# Fitting a helical minibinder to an amidohydrolase-related protein

How can a small helical protein cover a patch of greasy side chains while also satisfying the polar backbone that runs between them? Burying hydrocarbon is generally favorable, but burying a polar group without a partner is costly. Here a 93-residue minibinder faces that problem on an amidohydrolase-related domain-containing protein, at a site built from helices, strands and loops.

Target sequence: MVQSYDLPIIFHTGTSIFKGSRVKYGDPLFLDDVAEDFPRLKIIVEHGGRPFWYDRAAWLITRHRNVYIGIAGIPASKLLASFPNLERYPDRFIFGSDWPGVPGIKPLVEKILSLPLAKEVKEMILWKNASEILQL

Starting binder: HDDDEEEAELLAKAIVTNMAQFASETRVYVSKAPGKDDLEEALEVLDDFEKDLKKLIDENRDKNPELFAAAQDQLSKLARQARELLRAKLKKH

Modelled complex:
């Protein structure tokens, strides 16, 4: 069990279109306490609090070195507008598809590559950050 | 083209990290003590996800055969890990 603390914990945040979810419980801000109390725990804020709480997910990564944003389900066209601090914290963004949702992995990779970001930042988002955090 | 090879490398690595994230989520999922029907569904989801990722590897293999062969090996290892977790939990039902 000691090794499980070396791996990140993924928290699904934001709203869901599926019945039975509650909108107010998608707010990632409660993770402020978790990140503060467990500073060695790597926390992935999955979906970045979409669509109502991107600003709170963006704030969490400025405050906590152990907080990351999983961009699965965030439209690539909205990524930079939703997270204007992305280039300041390029090590904090983790690519993922929202499989089985659309678009699939290849179109998502192509959309990320088309963004006005440095090549190294694109590599970090697409695989390097995840590889490091998941110890691949 | 150099751009095509670079995109293939990024795609291969993104495929592996997506399965790795699924495997990591599976570990959390089984700790929530899901029911038998839910575990059987999760195994079907894993099989479908692995199949889709293998198809994507096969469609792009010629762009960098060594890279995608390595990606397929890593994908299979990660899928096996997730499958073992789900099956071990299922046996307790």

All structures here are computer models, and every effect on binding is predicted from them rather than measured. Each variant is built on the working design, the best so far, and compared with it. Changes always refer to binder residues.

## The target's loops and helices

Q: What does D48Y, in helix 2, do to the starting design?

A: It underperforms in silico. Binder D48 rests against target W99, whereas tyrosine meets V102 instead. Binder F22, E25 and Y29 now reach W99, but N18 loses its hydrogen bonds to target S97. The bulky ring seems to shift the fit at the expense of those bonds.

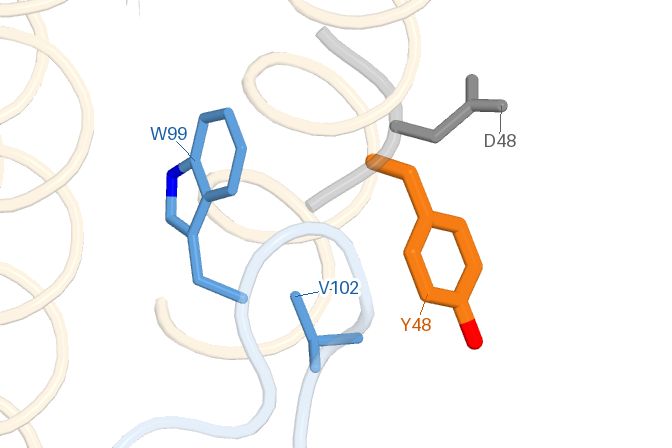
D48Y near target W99 and V102, with the old side chain gray, the new one orange and target residues blue. These views use one predicted model apiece and draw its polar contacts as dashes; the text follows the consensus of the predictions, so the two can differ.

Q: How does A20R, in helix 1, fare?

A: It ranks far lower. Binder A20 sits against target L136, while the arginine variant cannot be placed reliably on the target. A long, charged side chain may be awkward beside this leucine in the present setting, though there is no dependable structure to confirm that.

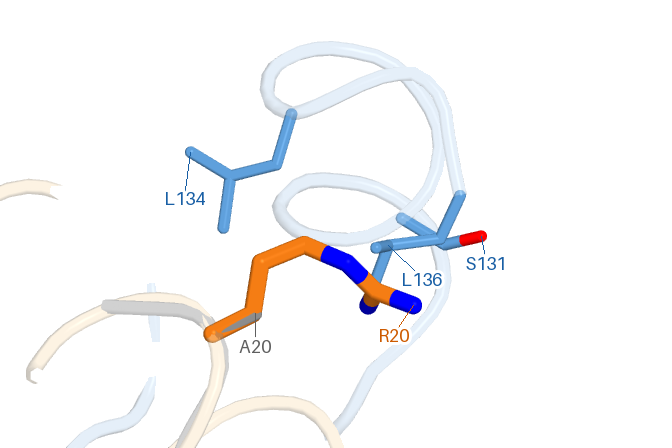
A20R laid onto the earlier design's pose, with target S131, L134 and L136.

Q: What about A20G at the same position?

A: Predicted binding is weaker. Glycine only grazes target L134 and L136, although binder T17 and L78 pick up contact with L136. Alanine's methyl group probably supplies useful packing, and glycine is also a poorer helix former.

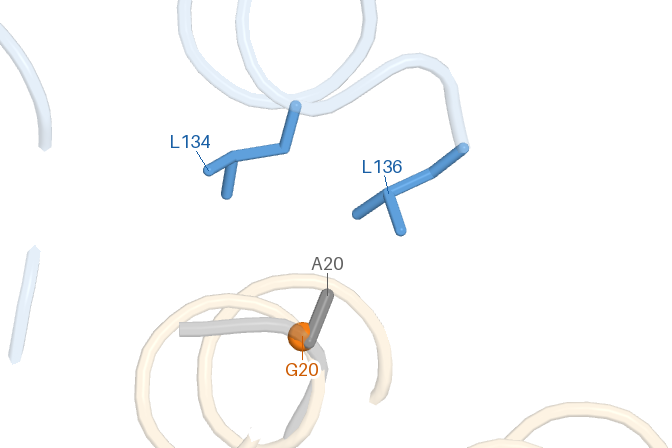
A20G beside target L134 and L136.

Q: What follows from T17N, a turn earlier in helix 1?

A: This change is expected to hurt badly. Binder T17 lies against target W127 and A130, and with asparagine no trustworthy binding arrangement emerges. Trading threonine's methyl group for a polar amide plausibly suits these largely nonpolar neighbors poorly.

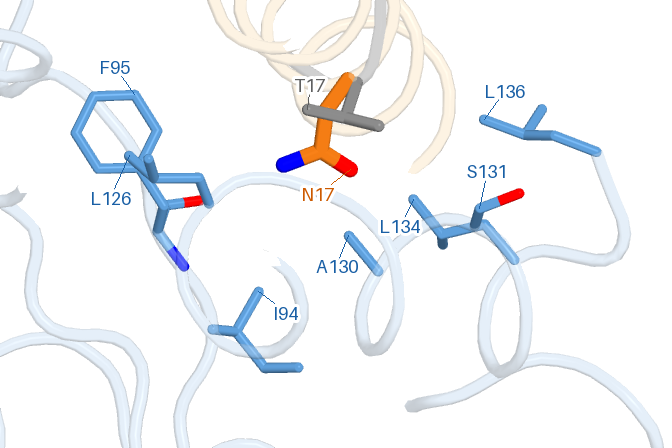
T17N laid onto the earlier design's pose, among target residues including F95, L126 and A130.

Q: What is the effect of E7S, near the start of helix 1?

A: Predicted binding is much weaker. Binder E7 leans on target L113, while the serine variant has no convincing placement. Glutamate has a hydrocarbon stem beneath its charge, and serine may be too short to replace that packing.

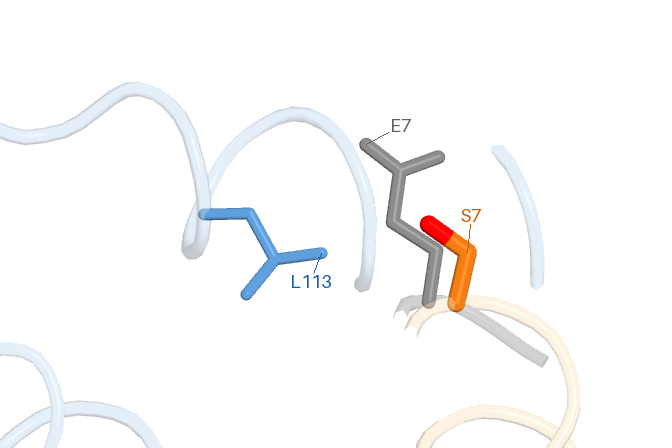
E7S near target L113.

## The strand at target I10 and the loop at W99

Q: How does V28Q, farther along helix 1, compare?

A: It ranks far higher and becomes the working design. Binder V28 has no lasting contact with the target. Glutamine reaches target I9 and I10 and forms a hydrogen bond to the I10 backbone. Its length and terminal amide appear well matched to a strand that offers both greasy side chains and an available backbone group.

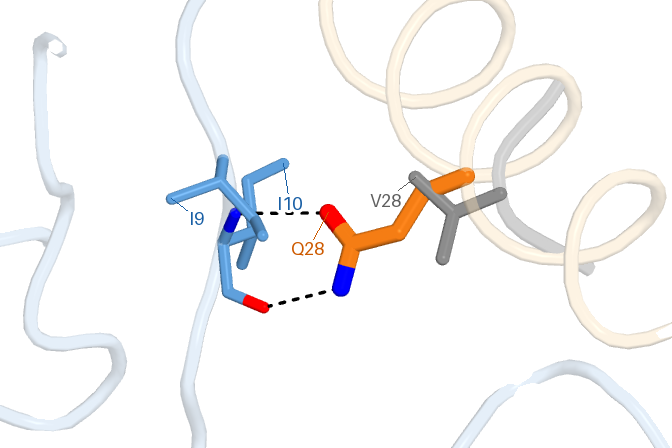
V28Q beside target I9 and I10.

Q: With Q28 in place, what does F49Q do in helix 2?

A: It underperforms by a wide margin. Binder F49 lies against target W99, but glutamine merely brushes S97. Binder N18 also loses its bond to the S97 backbone, and T17 leaves target W127 and A130. In this background, removing the ring seems to unsettle helix 1 as well.

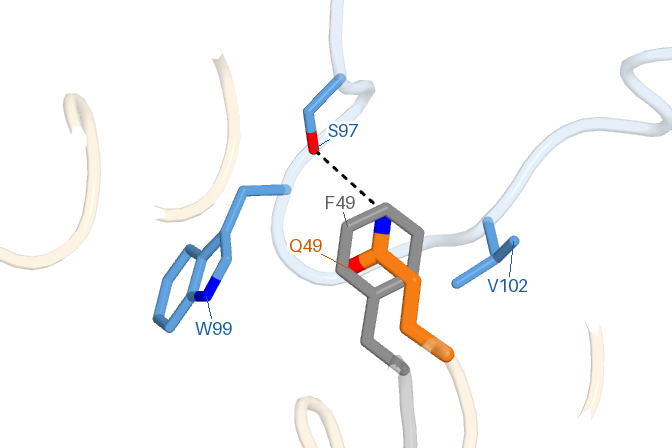
F49Q with target S97, W99 and V102.

Q: What happens with A20R + Q21E + D48A?

A: The combination ranks lower. This time binder R20 finds a place against target S131, L134 and L136, bonding to the L136 backbone, so arginine can fit here. E21 touches target L134 but lacks Q21's hydrogen bond to the F95 backbone, while A48 keeps contact with target W99. The lost bond may matter, but no single change can be blamed.

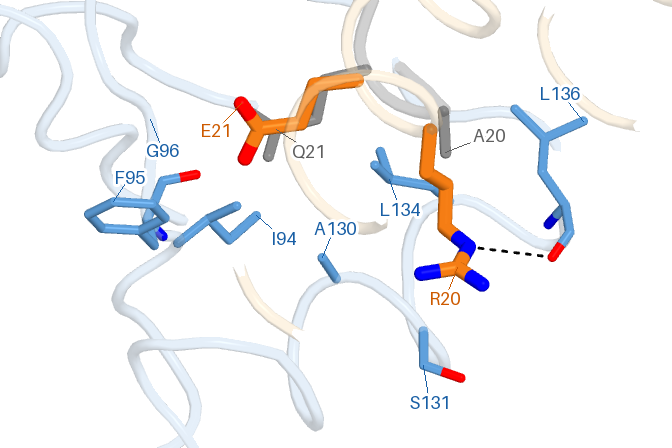
Q21E and A20R among target residues including F95, S131, L134 and L136.

Q: How does the design respond to F22V in helix 1?

A: Its predicted binding is far weaker. Neither residue touches the target consistently, so direct contacts do not explain this. Elsewhere, binder D48 loses its contact with target W99, and D52 its hydrogen bond to that residue. The phenylalanine may help support the binder's own helices.

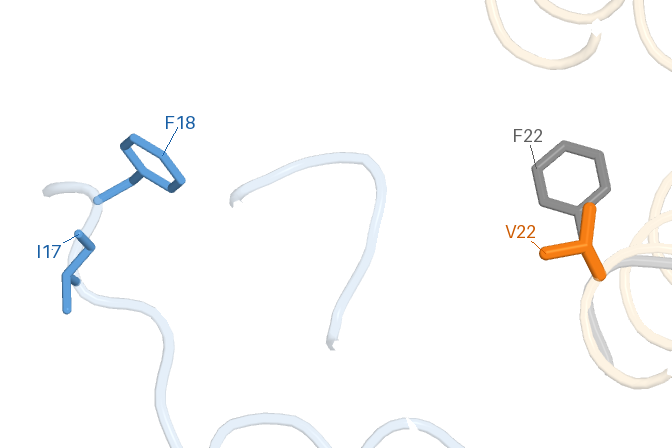
F22V with target I17 and F18.

Q: What comes of E25D + Q28H + D52S?

A: Together they are expected to hurt greatly. Binder D25 and H28 only skim the target strand at I10, where E25 and Q28 make firm contact, and the backbone hydrogen bond disappears. S52 still touches target W99 but lacks D52's bond to it. Shorter reach is a plausible common cause, though the individual costs cannot be separated.

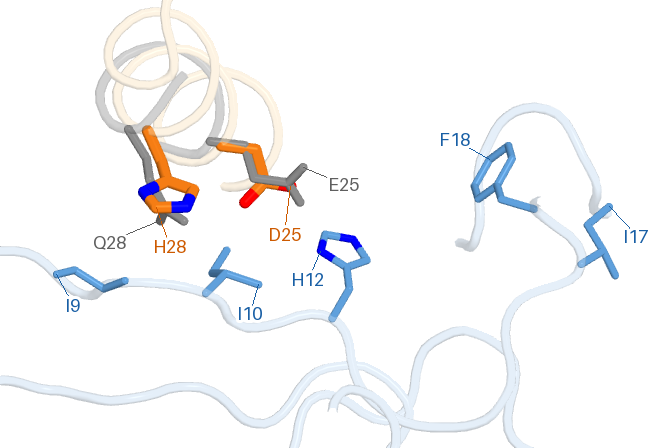
Q28H and E25D near target I9, I10 and H12.

Q: What does S24L, in helix 1, do?

A: It outperforms the working design in silico and is carried forward. Binder S24 hardly reaches target P8, I10 and L134, whereas leucine settles against P8 and I10. Binder E25 also gains a hydrogen bond to target H12. The larger, nonpolar side chain probably fills greasy space that serine leaves open.

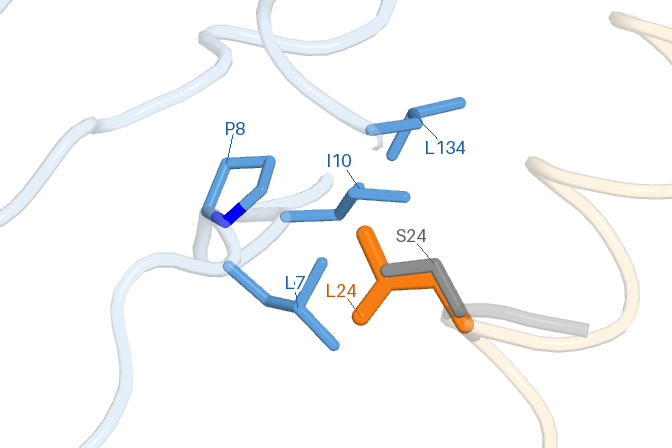
S24L with target L7, P8, I10 and L134.

Q: Returning to helix 2, how does F49L fare?

A: It ranks much lower. Leucine still touches target W99, as phenylalanine does, but binder L56 loses target I105, and N60 loses its hydrogen bond to target K106. Hydrophobicity alone is apparently insufficient: the ring's shape may help seat helix 2 in this design.

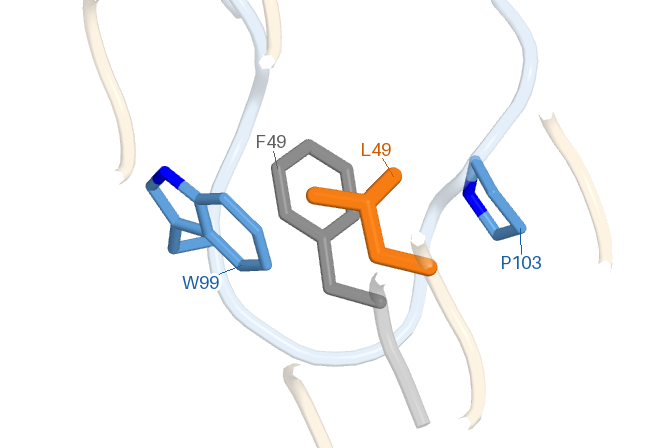
F49L beside target W99 and P103.

## Along the face of the two helices

Q: What is the result of E7L + N18E + Q21M, all in helix 1?

A: Predicted binding is stronger, and all three join the working design. Binder L7 keeps contact with target L113 and rests against E110, removing the possible repulsion between two glutamates. E18 preserves N18's hydrogen bonds to target S97 and extends contact to F95 and G96. M21 gives up Q21's bond to the target F95 backbone and nestles against I44, I94 and L134.

Added packing and charge relief seem to outweigh the losses, which include binder E6's salt bridge to target K119. The credit belongs to the set, since none is tested alone.

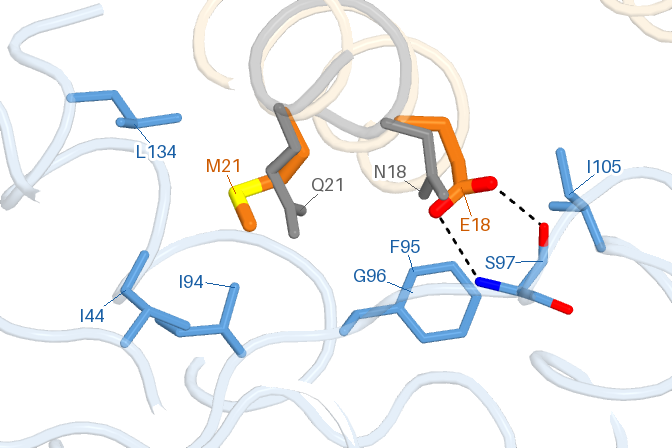
N18E and Q21M among target residues including I44, I94, F95, S97 and L134.

Q: How does Q28Y compare?

A: This variant underperforms. Tyrosine retains contact with target I9 but loses both the packing against I10 and the bond to its backbone. A rigid ring apparently cannot put a polar group where glutamine's flexible chain does, which also fits the histidine variant.

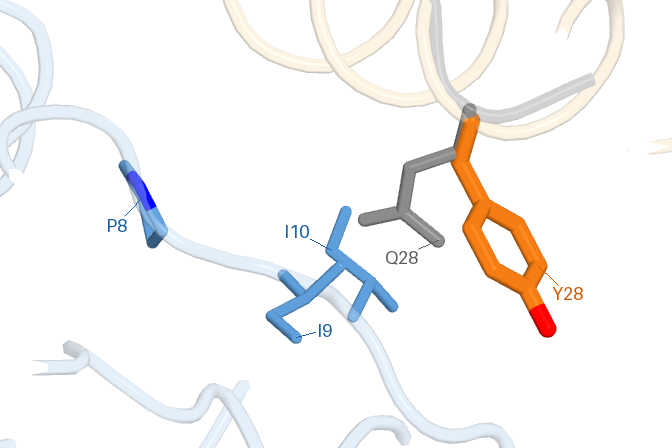
Q28Y beside target P8, I9 and I10.

Q: What do F49Q + N60D + K91A, in helices 2 and 3, do together?

A: They rank about level with the working design, which stays unchanged. Binder Q49 now keeps contact with target W99, and D60 turns N60's hydrogen bond with target K106 into a salt bridge. Binder position 91 stays clear of the target either way. The salt bridge may offset losing the ring, but the background has also changed since F49Q was tried alone, so compensation is unproven.

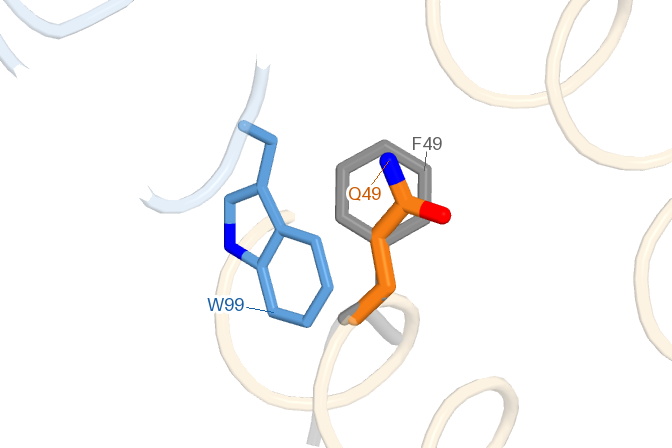
F49Q beside target W99.

Q: What does L11P do in helix 1?

A: Predicted binding is much weaker. Binder L11 lies along target K106, whereas proline makes only glancing contact with V109, L126 and W127. Binder N60 also loses its bond to K106. Proline lacks the backbone NH needed within a helix, so distortion probably adds to the lost packing.

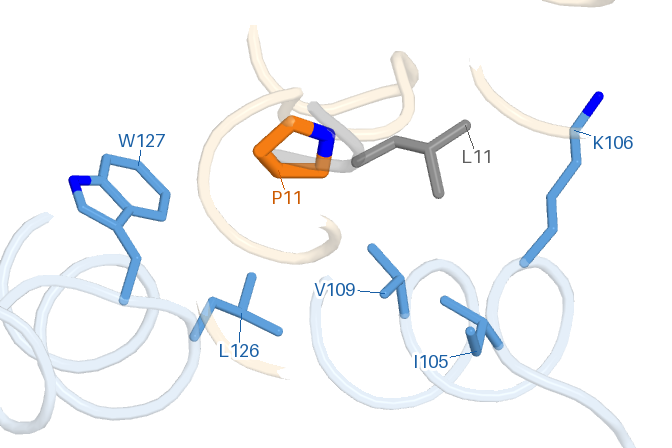
L11P among target residues including K106, V109, L126 and W127.

## The whole interface

The best design overall carries E7L + N18E + Q21M + S24L + Q28 from V28Q. It ranks far higher than the start, and its interface is modelled with confidence.

Final binder: HDDDEELAELLAKAIVTEMAMFALETRQYVSKAPGKDDLEEALEVLDDFEKDLKKLIDENRDKNPELFAAAQDQLSKLARQARELLRAKLKKH

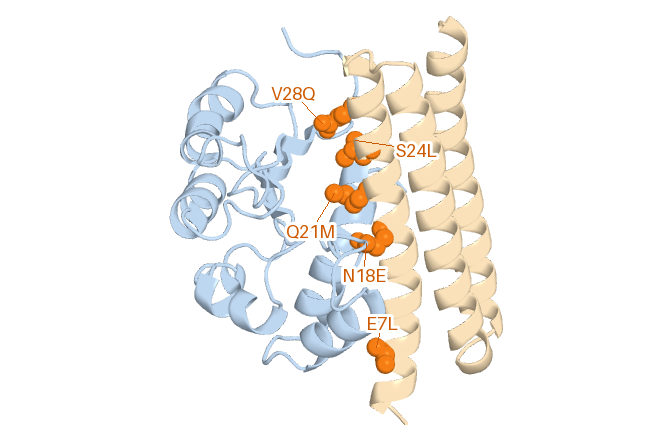
The final complex, with the target pale blue, the binder pale orange and side chains that differ from the start as orange spheres.

The predictions favor a helix 1 that combines nonpolar packing with well-placed hydrogen bonds. The clearest preferences are glutamine at binder position 28, reaching the target I10 backbone, and leucine at 24, covering target P8 and I10. Binder L7, E18 and M21 are favored as a group: leucine against target L113, a polar side chain bonding to S97, and a flexible, greasy one among I44, I94 and L134.

The models also favor keeping binder L11 against target K106, T17 beside target L126, A20 against target L136, and F22 in its apparent supporting role. On helix 2, binder F49 and D52 provide a ring and a hydrogen bond partner for target W99, although glutamine at 49 is tolerated in one combination. Binder position 60 offers a polar partner to target K106.

What the predictions disfavor is proline or glycine at the tested helix 1 positions, serine at 7, asparagine at 17, tyrosine at 28 or 48, and arginine at 20 or a replacement for phenylalanine at 22 or 49 made on its own. This target appears to want side chains that reach its greasy patches while leaving its backbone groups paired.